# Fitting a nanobody to ribosomal protein mL53

An arginine on a helix marks this site on mL53, a large ribosomal subunit protein from Saccharomycetales yeasts. Nearby lie nonpolar helix and strand residues and proline-bearing loops.

Target sequence: MITKYFTSAIVRMPPAGHAAKLARVFLAQIPPRQRTDIDVQFKLLNPTETAVPEIKVKFKDGTLLDVDPLTTSTREMVETFDRHSRKLQVEDALKE

Starting nanobody: EVQLVESGGGLVQAGGSLRLSCVASGITLGDHLLAWYRQPPGNERDWVATIVDGWAFYADSVKGRFTVSRDNAKNTLYLQMNSLEPEDTATYYCWDDQHMIWGQGTLVTVSS

Structure prediction before any mutation:
Amino acid sequence: MITKYFTSAIVRMPPAGHAAKLARVFLAQIPPRQRTDIDVQFKLLNPTETAVPEIKVKFKDGTLLDVDPLTTSTREMVETFDRHSRKLQVEDALKE
Amino acid sequence: EVQLVESGGGLVQAGGSLRLSCVASGITLGDHLLAWYRQPPGNERDWVATIVDGWAFYADSVKGRFTVSRDNAKNTLYLQMNSLEPEDTATYYCWDDQHMIWGQGTLVTVSS
Repeated sequence: MITKYFTSAIVRMPPAGHAAKLARVFLAQIPPRQRTDIDVQFKLLNPTETAVPEIKVKFKDGTLLDVDPLTTSTREMVETFDRHSRKLQVEDALKE
Repeated sequence: EVQLVESGGGLVQAGGSLRLSCVASGITLGDHLLAWYRQPPGNERDWVATIVDGWAFYADSVKGRFTVSRDNAKNTLYLQMNSLEPEDTATYYCWDDQHMIWGQGTLVTVSS
């Protein structure tokens, strides 16, 4: 996962299930050297809570992207965020 | 037999400090998500702090005052609580996501 262009993320993680596993993978794929550069707003949902899980990323260009943690695979999540990161990477290369 | 046992609760004056411990038995803590929750009198359990994959996260109400940590050699999760306020009065529980288990809880009472 390309995290160079992330500025913040929202992670609302349920205690168990697919969305919980996806949220853990998302957090694990942020390299330690990037963790001070990305403001991760985390909440572990209460076990009795019916609130909707959330994974949302804000990019350096102000773009907000999210995935549905209940239905999105790890591959789909990575491709969703990488698509925008690659767009920004190309735009940076054109800024000479 | 899988158990989580909290300890370190007690009565403390506002501005004081406590350190809670959660000792696991029958499981190895390793790379699990481990969390502290608290249940104020007459209210639901609220999330307090989480340690997961080298991350440490805190609820806004405790950020800057509480520190979560673990000692894998002792199979123990810790919660260091500083600058305690009367609103921190609650029964504190530890949680392990892999086994979906709670401890029995330890009572913290903060007097003004």

Numbering is sequential along each chain, not by an antibody scheme. Every structure and outcome here comes from computation, with nothing measured in the laboratory.

The nanobody initially meets that arginine, target R24, through D31 in CDR1 and D97 in CDR3. Its CDR2 covers target L27, V40 and F42, while its framework follows target residues 42 to 47. Each variant is built from and compared with the current lead, at first the starting nanobody.

## 1. M100E

Binder M100, in CDR3, only grazes target A16. Does M100E leave predicted affinity intact?

Prediction: Affinity actually increases, and this variant becomes the current lead. E100 makes no steady target contact, but binder H32 now meets target R24, and binder D53 gains contact with target A28 and a salt bridge to R35. Any benefit seems indirect.

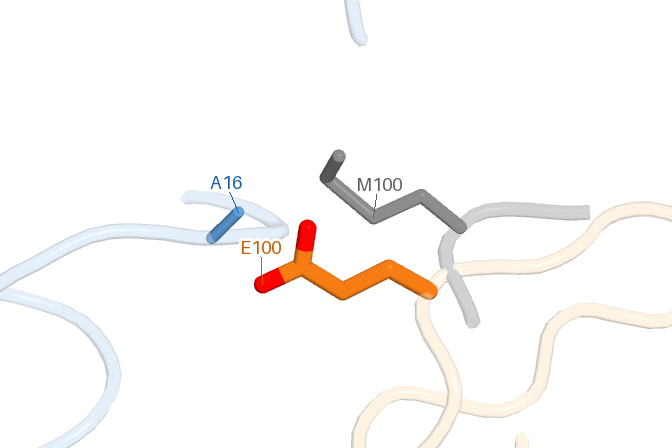
M100E beside target A16, with the old side chain gray, the new one orange and target residues blue. The close-ups each come from a single predicted structure, whose polar contacts are dashed; the text counts only contacts that most of the models share.

## 2. D97V

Binder D97 forms a salt bridge with target R24. How should D97V affect complex formation?

Prediction: It is disfavoured. Valine rests against target P15 but cannot pair with a charge. The binder's H32 contact with R24 and D53 salt bridge to R35 also disappear, so the cost may extend beyond position 97.

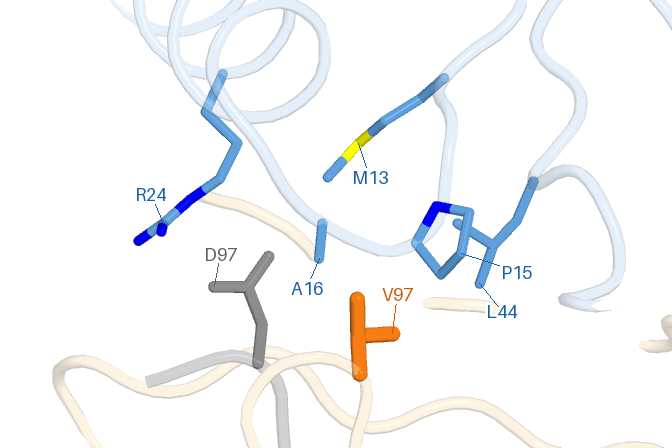
D97V among target M13, P15 and R24.

## 3. W55V

Binder W55, in CDR2, lies against target L27, I30, R35 and V40 and hydrogen-bonds to the L27 backbone. Does W55V weaken the modelled interaction?

Prediction: Yes, severely, and no reliable complex emerges. Valine probably cannot span this patch, and its side chain has no hydrogen-bond donor.

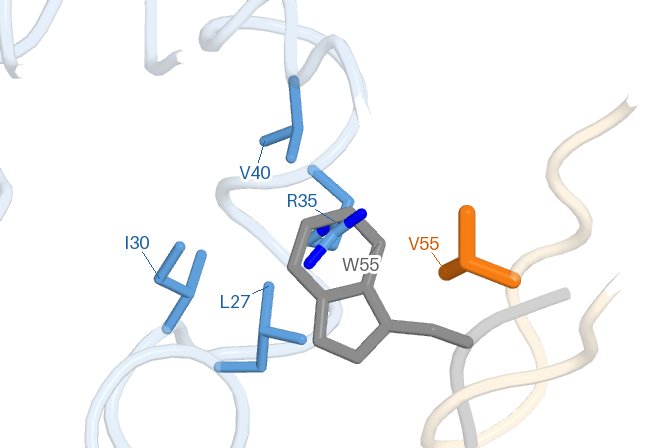
W55V with target L27, I30, R35 and V40.

## 4. L29I+V52F

Binder L29, in CDR1, has no steady target contact, while V52, in CDR2, touches target R24 and L27. Is L29I+V52F worth making?

Prediction: Probably, yes. A gain in binding is expected, and this becomes the current lead. I29 remains out of contact, while F52 additionally reaches target A28. Binder L33 trades target L44 for R24, E100 meets target A16, and binder H32 leaves R24. The ring plausibly covers the helix better, though neither substitution is tested alone.

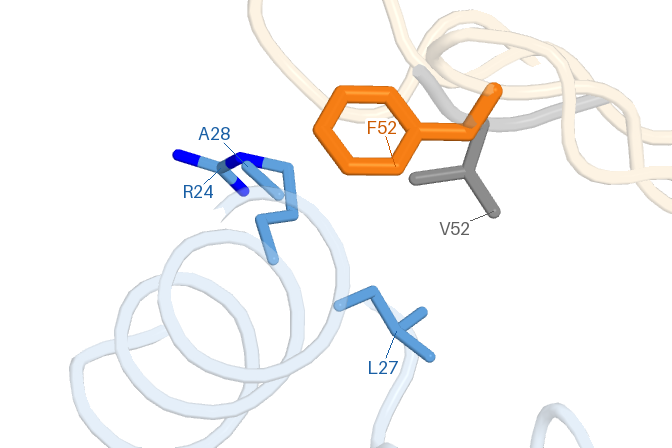
V52F against target R24, L27 and A28.

## 5. F52W

Binder F52 now covers target R24, L27 and A28. Would one anticipate weaker binding from F52W?

Prediction: Yes, much weaker. Tryptophan touches the same residues, so the contacts do not explain the drop. Its larger ring system may fit awkwardly against the helix.

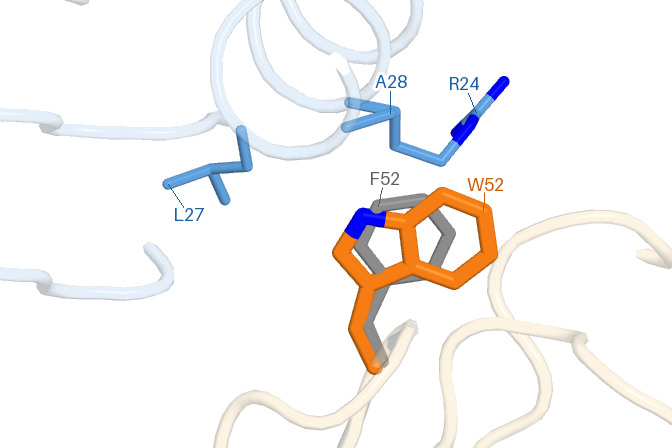
F52W against target R24, L27 and A28.

## 6. T50D+F57L

In the binder's CDR2, T50 touches target F42, and F57 touches target L27, V40 and F42. Does T50D+F57L preserve predicted affinity?

Prediction: No, affinity drops steeply, and the binder's placement becomes uncertain. A charge beside F42, the loss of an aromatic ring, or both could be responsible.

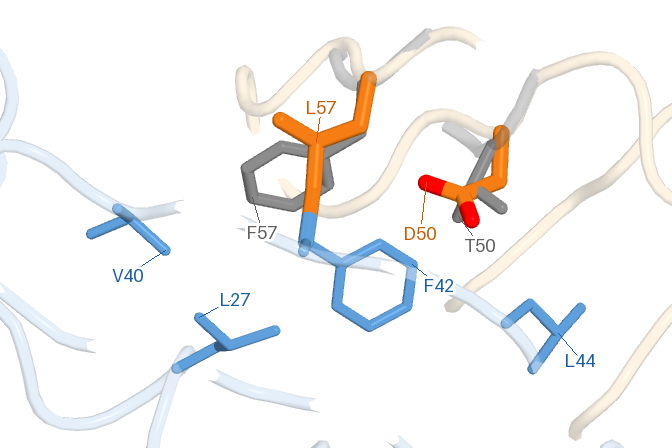
T50D+F57L near target L27, V40, F42 and L44.

## 7. D31G

In the current lead, binder D31 no longer makes steady target contact. What should D31G do to complex formation?

Prediction: It is essentially unaffected, and the lead stands. Glycine makes no steady contact either, suggesting that this side chain contributes little.

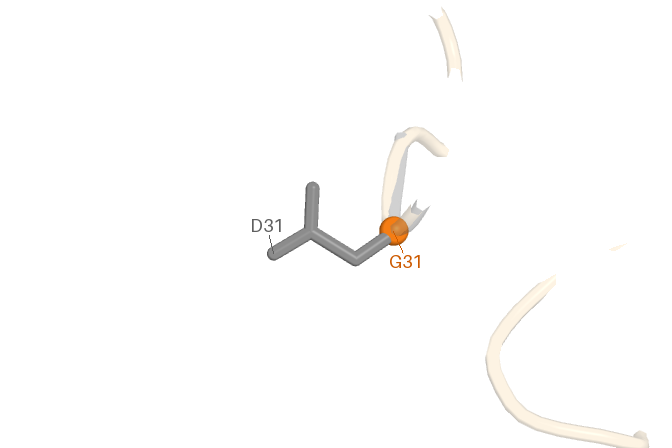
D31G, with no target residue close enough to draw.

## 8. L33M+D97V

Binder L33, in CDR1, touches target M13 and R24, while D97 lies against R24 and forms a salt bridge with it. Does L33M+D97V weaken the modelled interaction?

Prediction: No, it is about the same, and the lead is unchanged. M33 adds target F42, while V97 only brushes its surroundings. Binder W95 gains a hydrogen bond to the target P15 backbone, and binder Q98 settles against R24. These gains may offset the lost salt bridge.

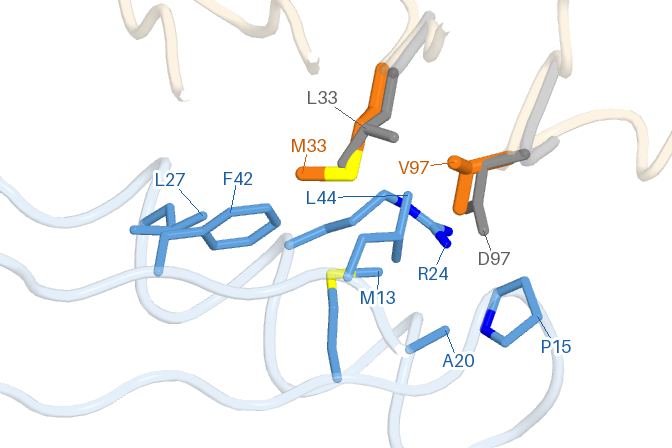
L33M+D97V among target M13, P15, R24 and F42.

## 9. D97V

The current lead retains the salt bridge from binder D97 to target R24. Is D97V alone worth making on this background?

Prediction: Not for binding; no change is expected, and the lead stays. V97 meets target M13, and the new binder W95 and Q98 contacts appear without L33M. They were not gained in variant 2, which may explain why the same substitution was costly there.

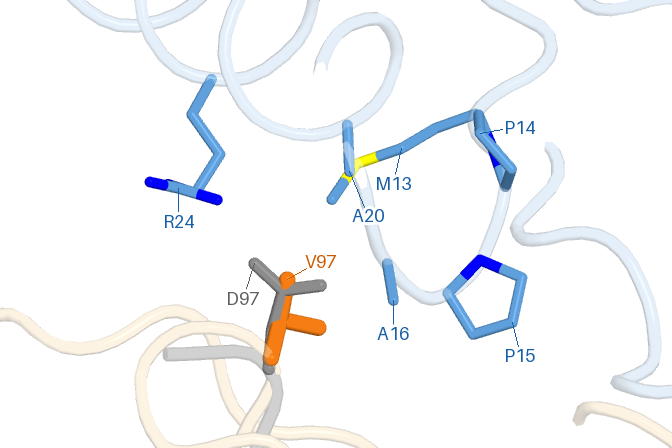
D97V near target M13, P15, A20 and R24.

## 10. D53W

Binder D53, in CDR2, holds target R35 through a salt bridge and a backbone hydrogen bond. Would one anticipate weaker binding from D53W?

Prediction: Yes, weaker binding is anticipated. Tryptophan loses both links and merely skims target A28 and R35, although binder Q98 gains contact with target R24. Bulk seems a poor replacement for charge pairing here.

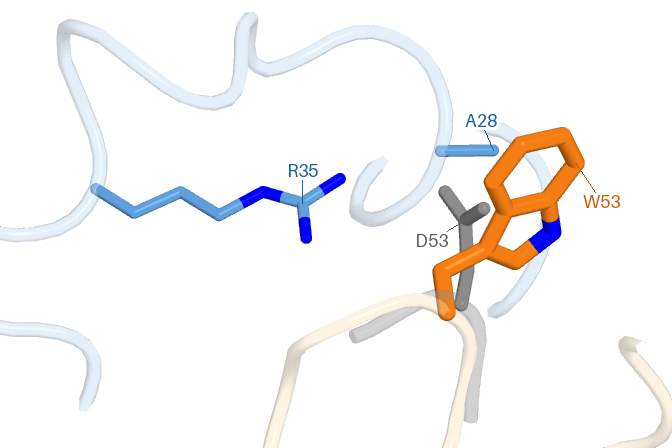
D53W beside target A28 and R35.

## 11. L33M+D97V+H99A

Binder L33 touches target M13 and R24, D97 pairs with R24, and H99, in CDR3, has no steady target contact. Does L33M+D97V+H99A leave predicted affinity intact?

Prediction: Affinity actually rises, making this the current lead. M33 keeps the leucine's contacts, V97 and binder Q98 lie against R24, and binder W95 hydrogen-bonds to the target P15 backbone. Only H99A separates this from variant 8, so it appears to tip the balance. Since A99 makes no steady contact, it may act through loop shape.

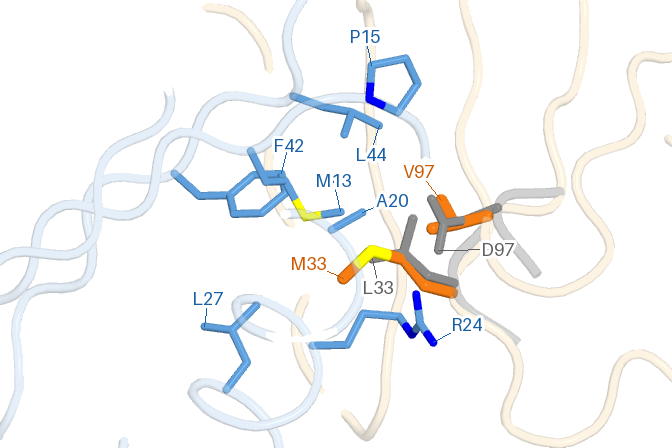
The L33M and D97V substitutions among target M13, P15, R24 and F42.

## 12. W55L+F57V

Binder W55 spans target L27, I30, R35 and V40, and F57 covers target L27, V40 and F42. How should W55L+F57V affect complex formation?

Prediction: It is strongly disfavoured. L55 scarcely reaches R35 and loses the hydrogen bond to L27, V57 retains only F42, and binder F52 loses target R24. The smaller side chains apparently leave the nonpolar patch poorly covered.

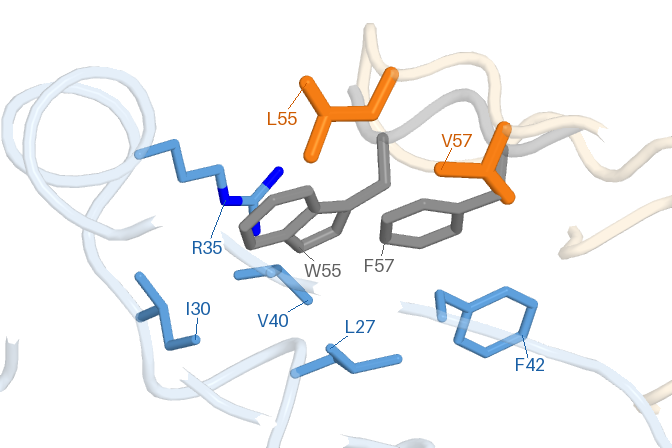
W55L+F57V with target L27, I30, R35, V40 and F42.

## 13. F52M+W55L

Binder F52 rests on target R24, L27 and A28, while W55 reaches from target L27 and I30 to R35 and V40. Does F52M+W55L weaken the modelled interaction?

Prediction: Yes, it weakens. M52 preserves the phenylalanine's contacts, but L55 keeps only R35. That points toward position 55, though the substitutions are not separated.

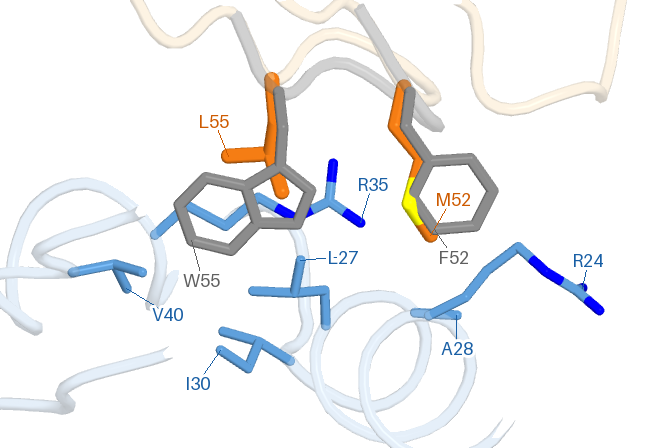
F52M+W55L near target R24, L27, A28 and R35.

## 14. V97E+Q98E

Binder V97 and Q98 both lie against target R24. Is V97E+Q98E worth making?

Prediction: Not for binding, which should stay about level, so the lead is kept. E97 restores a salt bridge to R24 and touches target A20, while E98 has only glancing contact with R24. Charge pairing and nonpolar contact seem to serve comparably here.

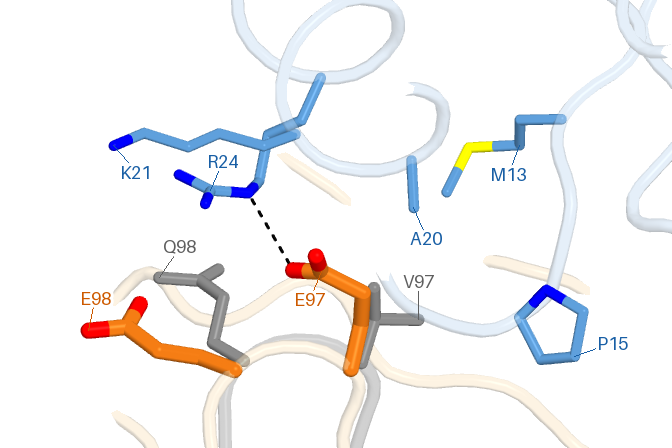
V97E+Q98E near target A20, K21 and R24.

## 15. V97K+E100D

Binder V97 touches target R24, and E100 touches target A16. Would one anticipate weaker binding from V97K+E100D?

Prediction: Yes, far weaker. K97 meets target M13 instead, and D100 has no steady contact. Binder M33 loses R24, F52 loses target A28, and W95 loses its hydrogen bond to target P15. Repulsion between lysine and R24 is plausible, but the shorter acid may also contribute.

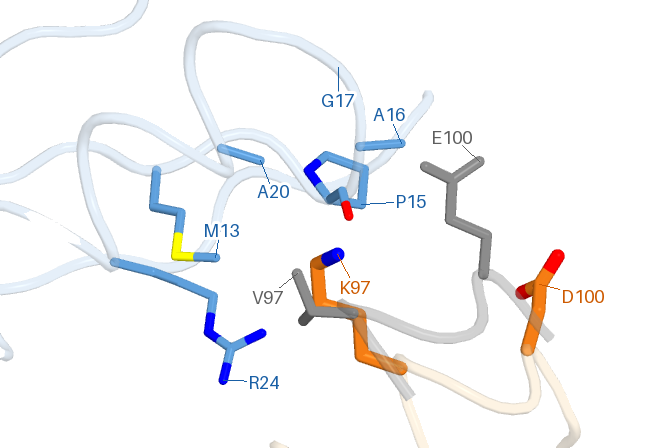
V97K+E100D near target M13, A16 and R24.

## 16. F57H

Binder F57 sits against target L27, V40 and F42. Does F57H preserve predicted affinity?

Prediction: No, affinity drops. Histidine keeps only F42. Although binder V97 gains target M13, hydrogen bonds from binder W55 to target L27 and binder R45 to target N46 vanish. A smaller, polar ring seems ill suited to this hydrophobic surface.

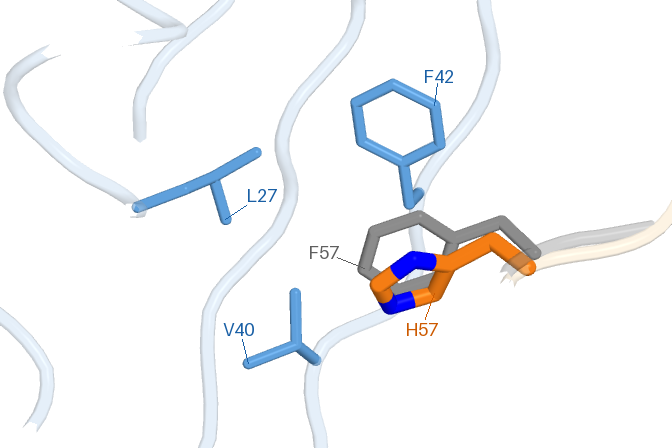
F57H against target L27, V40 and F42.

## 17. A35I+F52D+F57R

Binder A35, in CDR1, grazes target L44; F52 covers target R24, L27 and A28; and F57 covers target L27, V40 and F42. What should A35I+F52D+F57R do to complex formation?

Prediction: It is heavily disfavoured, with no dependable binding geometry. Placing charges around L27 is a likely cause, though crowding from isoleucine cannot be excluded.

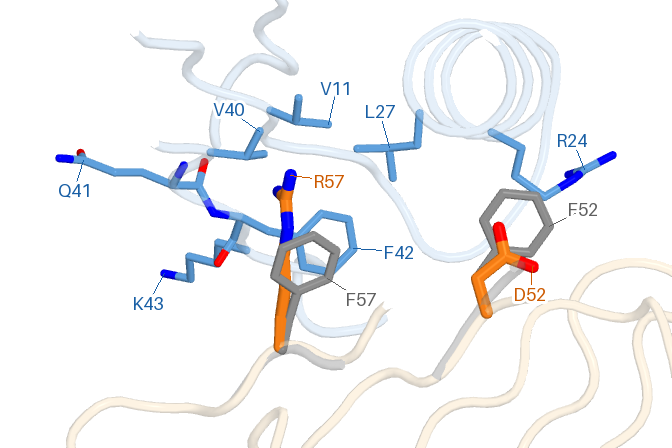
F52D and F57R, laid onto the earlier design's pose, near target R24, L27, V40 and F42.

## 18. F52S+G54H+F57W

Binder F52 and F57 flank target L27, the former also touching R24 and A28, the latter V40 and F42. Binder G54 brushes target R35. Does F52S+G54H+F57W weaken the modelled interaction?

Prediction: Yes, it does. S52 has no steady contact, and H54 still only brushes R35. W57 keeps the phenylalanine's contacts and hydrogen-bonds to the V40 backbone, but binder D53 and W55 lose their hydrogen bonds to R35 and L27. These losses may outweigh any benefit from W57.

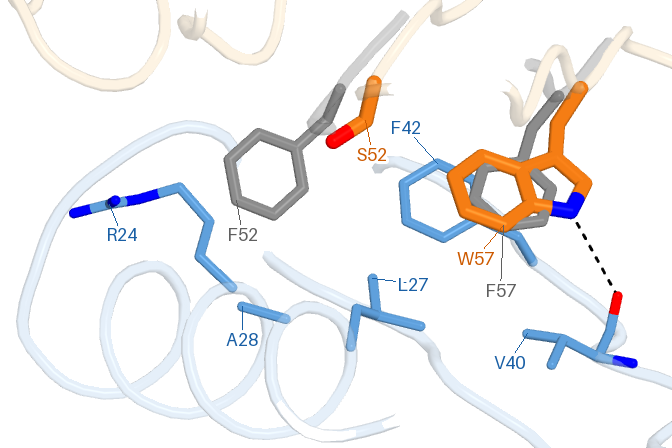
F52S and F57W near target R24, L27, A28, V40 and F42.

## What the target wants from a binder

The best design is variant 11, carrying L29I+L33M+V52F+D97V+H99A+M100E. Its complex is confidently modelled, and its predicted binding is far better than the starting nanobody's.

Final sequence: EVQLVESGGGLVQAGGSLRLSCVASGITIGDHMLAWYRQPPGNERDWVATIFDGWAFYADSVKGRFTVSRDNAKNTLYLQMNSLEPEDTATYYCWDVQAEIWGQGTLVTVSS

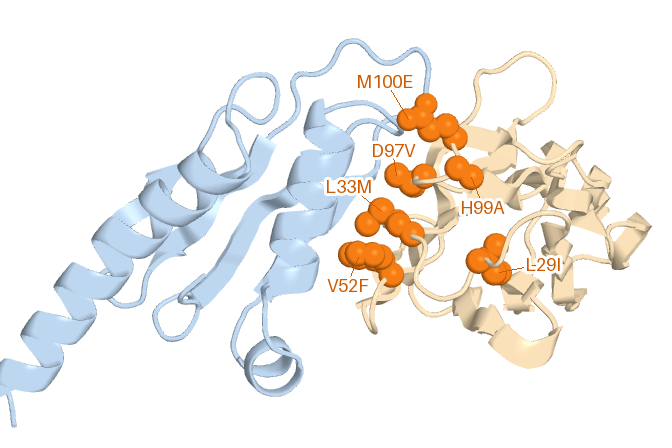
The final complex, with the target pale blue, the binder pale orange and substituted side chains as orange spheres.

The predictions favor an aromatic CDR2 around target L27: phenylalanine at binder 52 against the helix, tryptophan at 55 for reach and a hydrogen bond, and a large nonpolar ring at 57 over target V40 and F42. They also favor aspartate at binder 53, paired with target R35.

Near target R24, binder 97 can be acidic or valine, depending on its neighbours. The final design also has M33 against target M13 and W95 against target P15, while A99 and E100 appear to help indirectly. Binder framework residues Y37, E44 to W47 and W102 contact target residues 42 to 48, but no substitution tests them.

The predictions argue against smaller side chains at binder 55, smaller or polar ones at 57, and tryptophan at 52 or 53. On less certain evidence from combined substitutions, they also discourage charges at binder 50 or 52 and a positive charge at 97, beside target R24.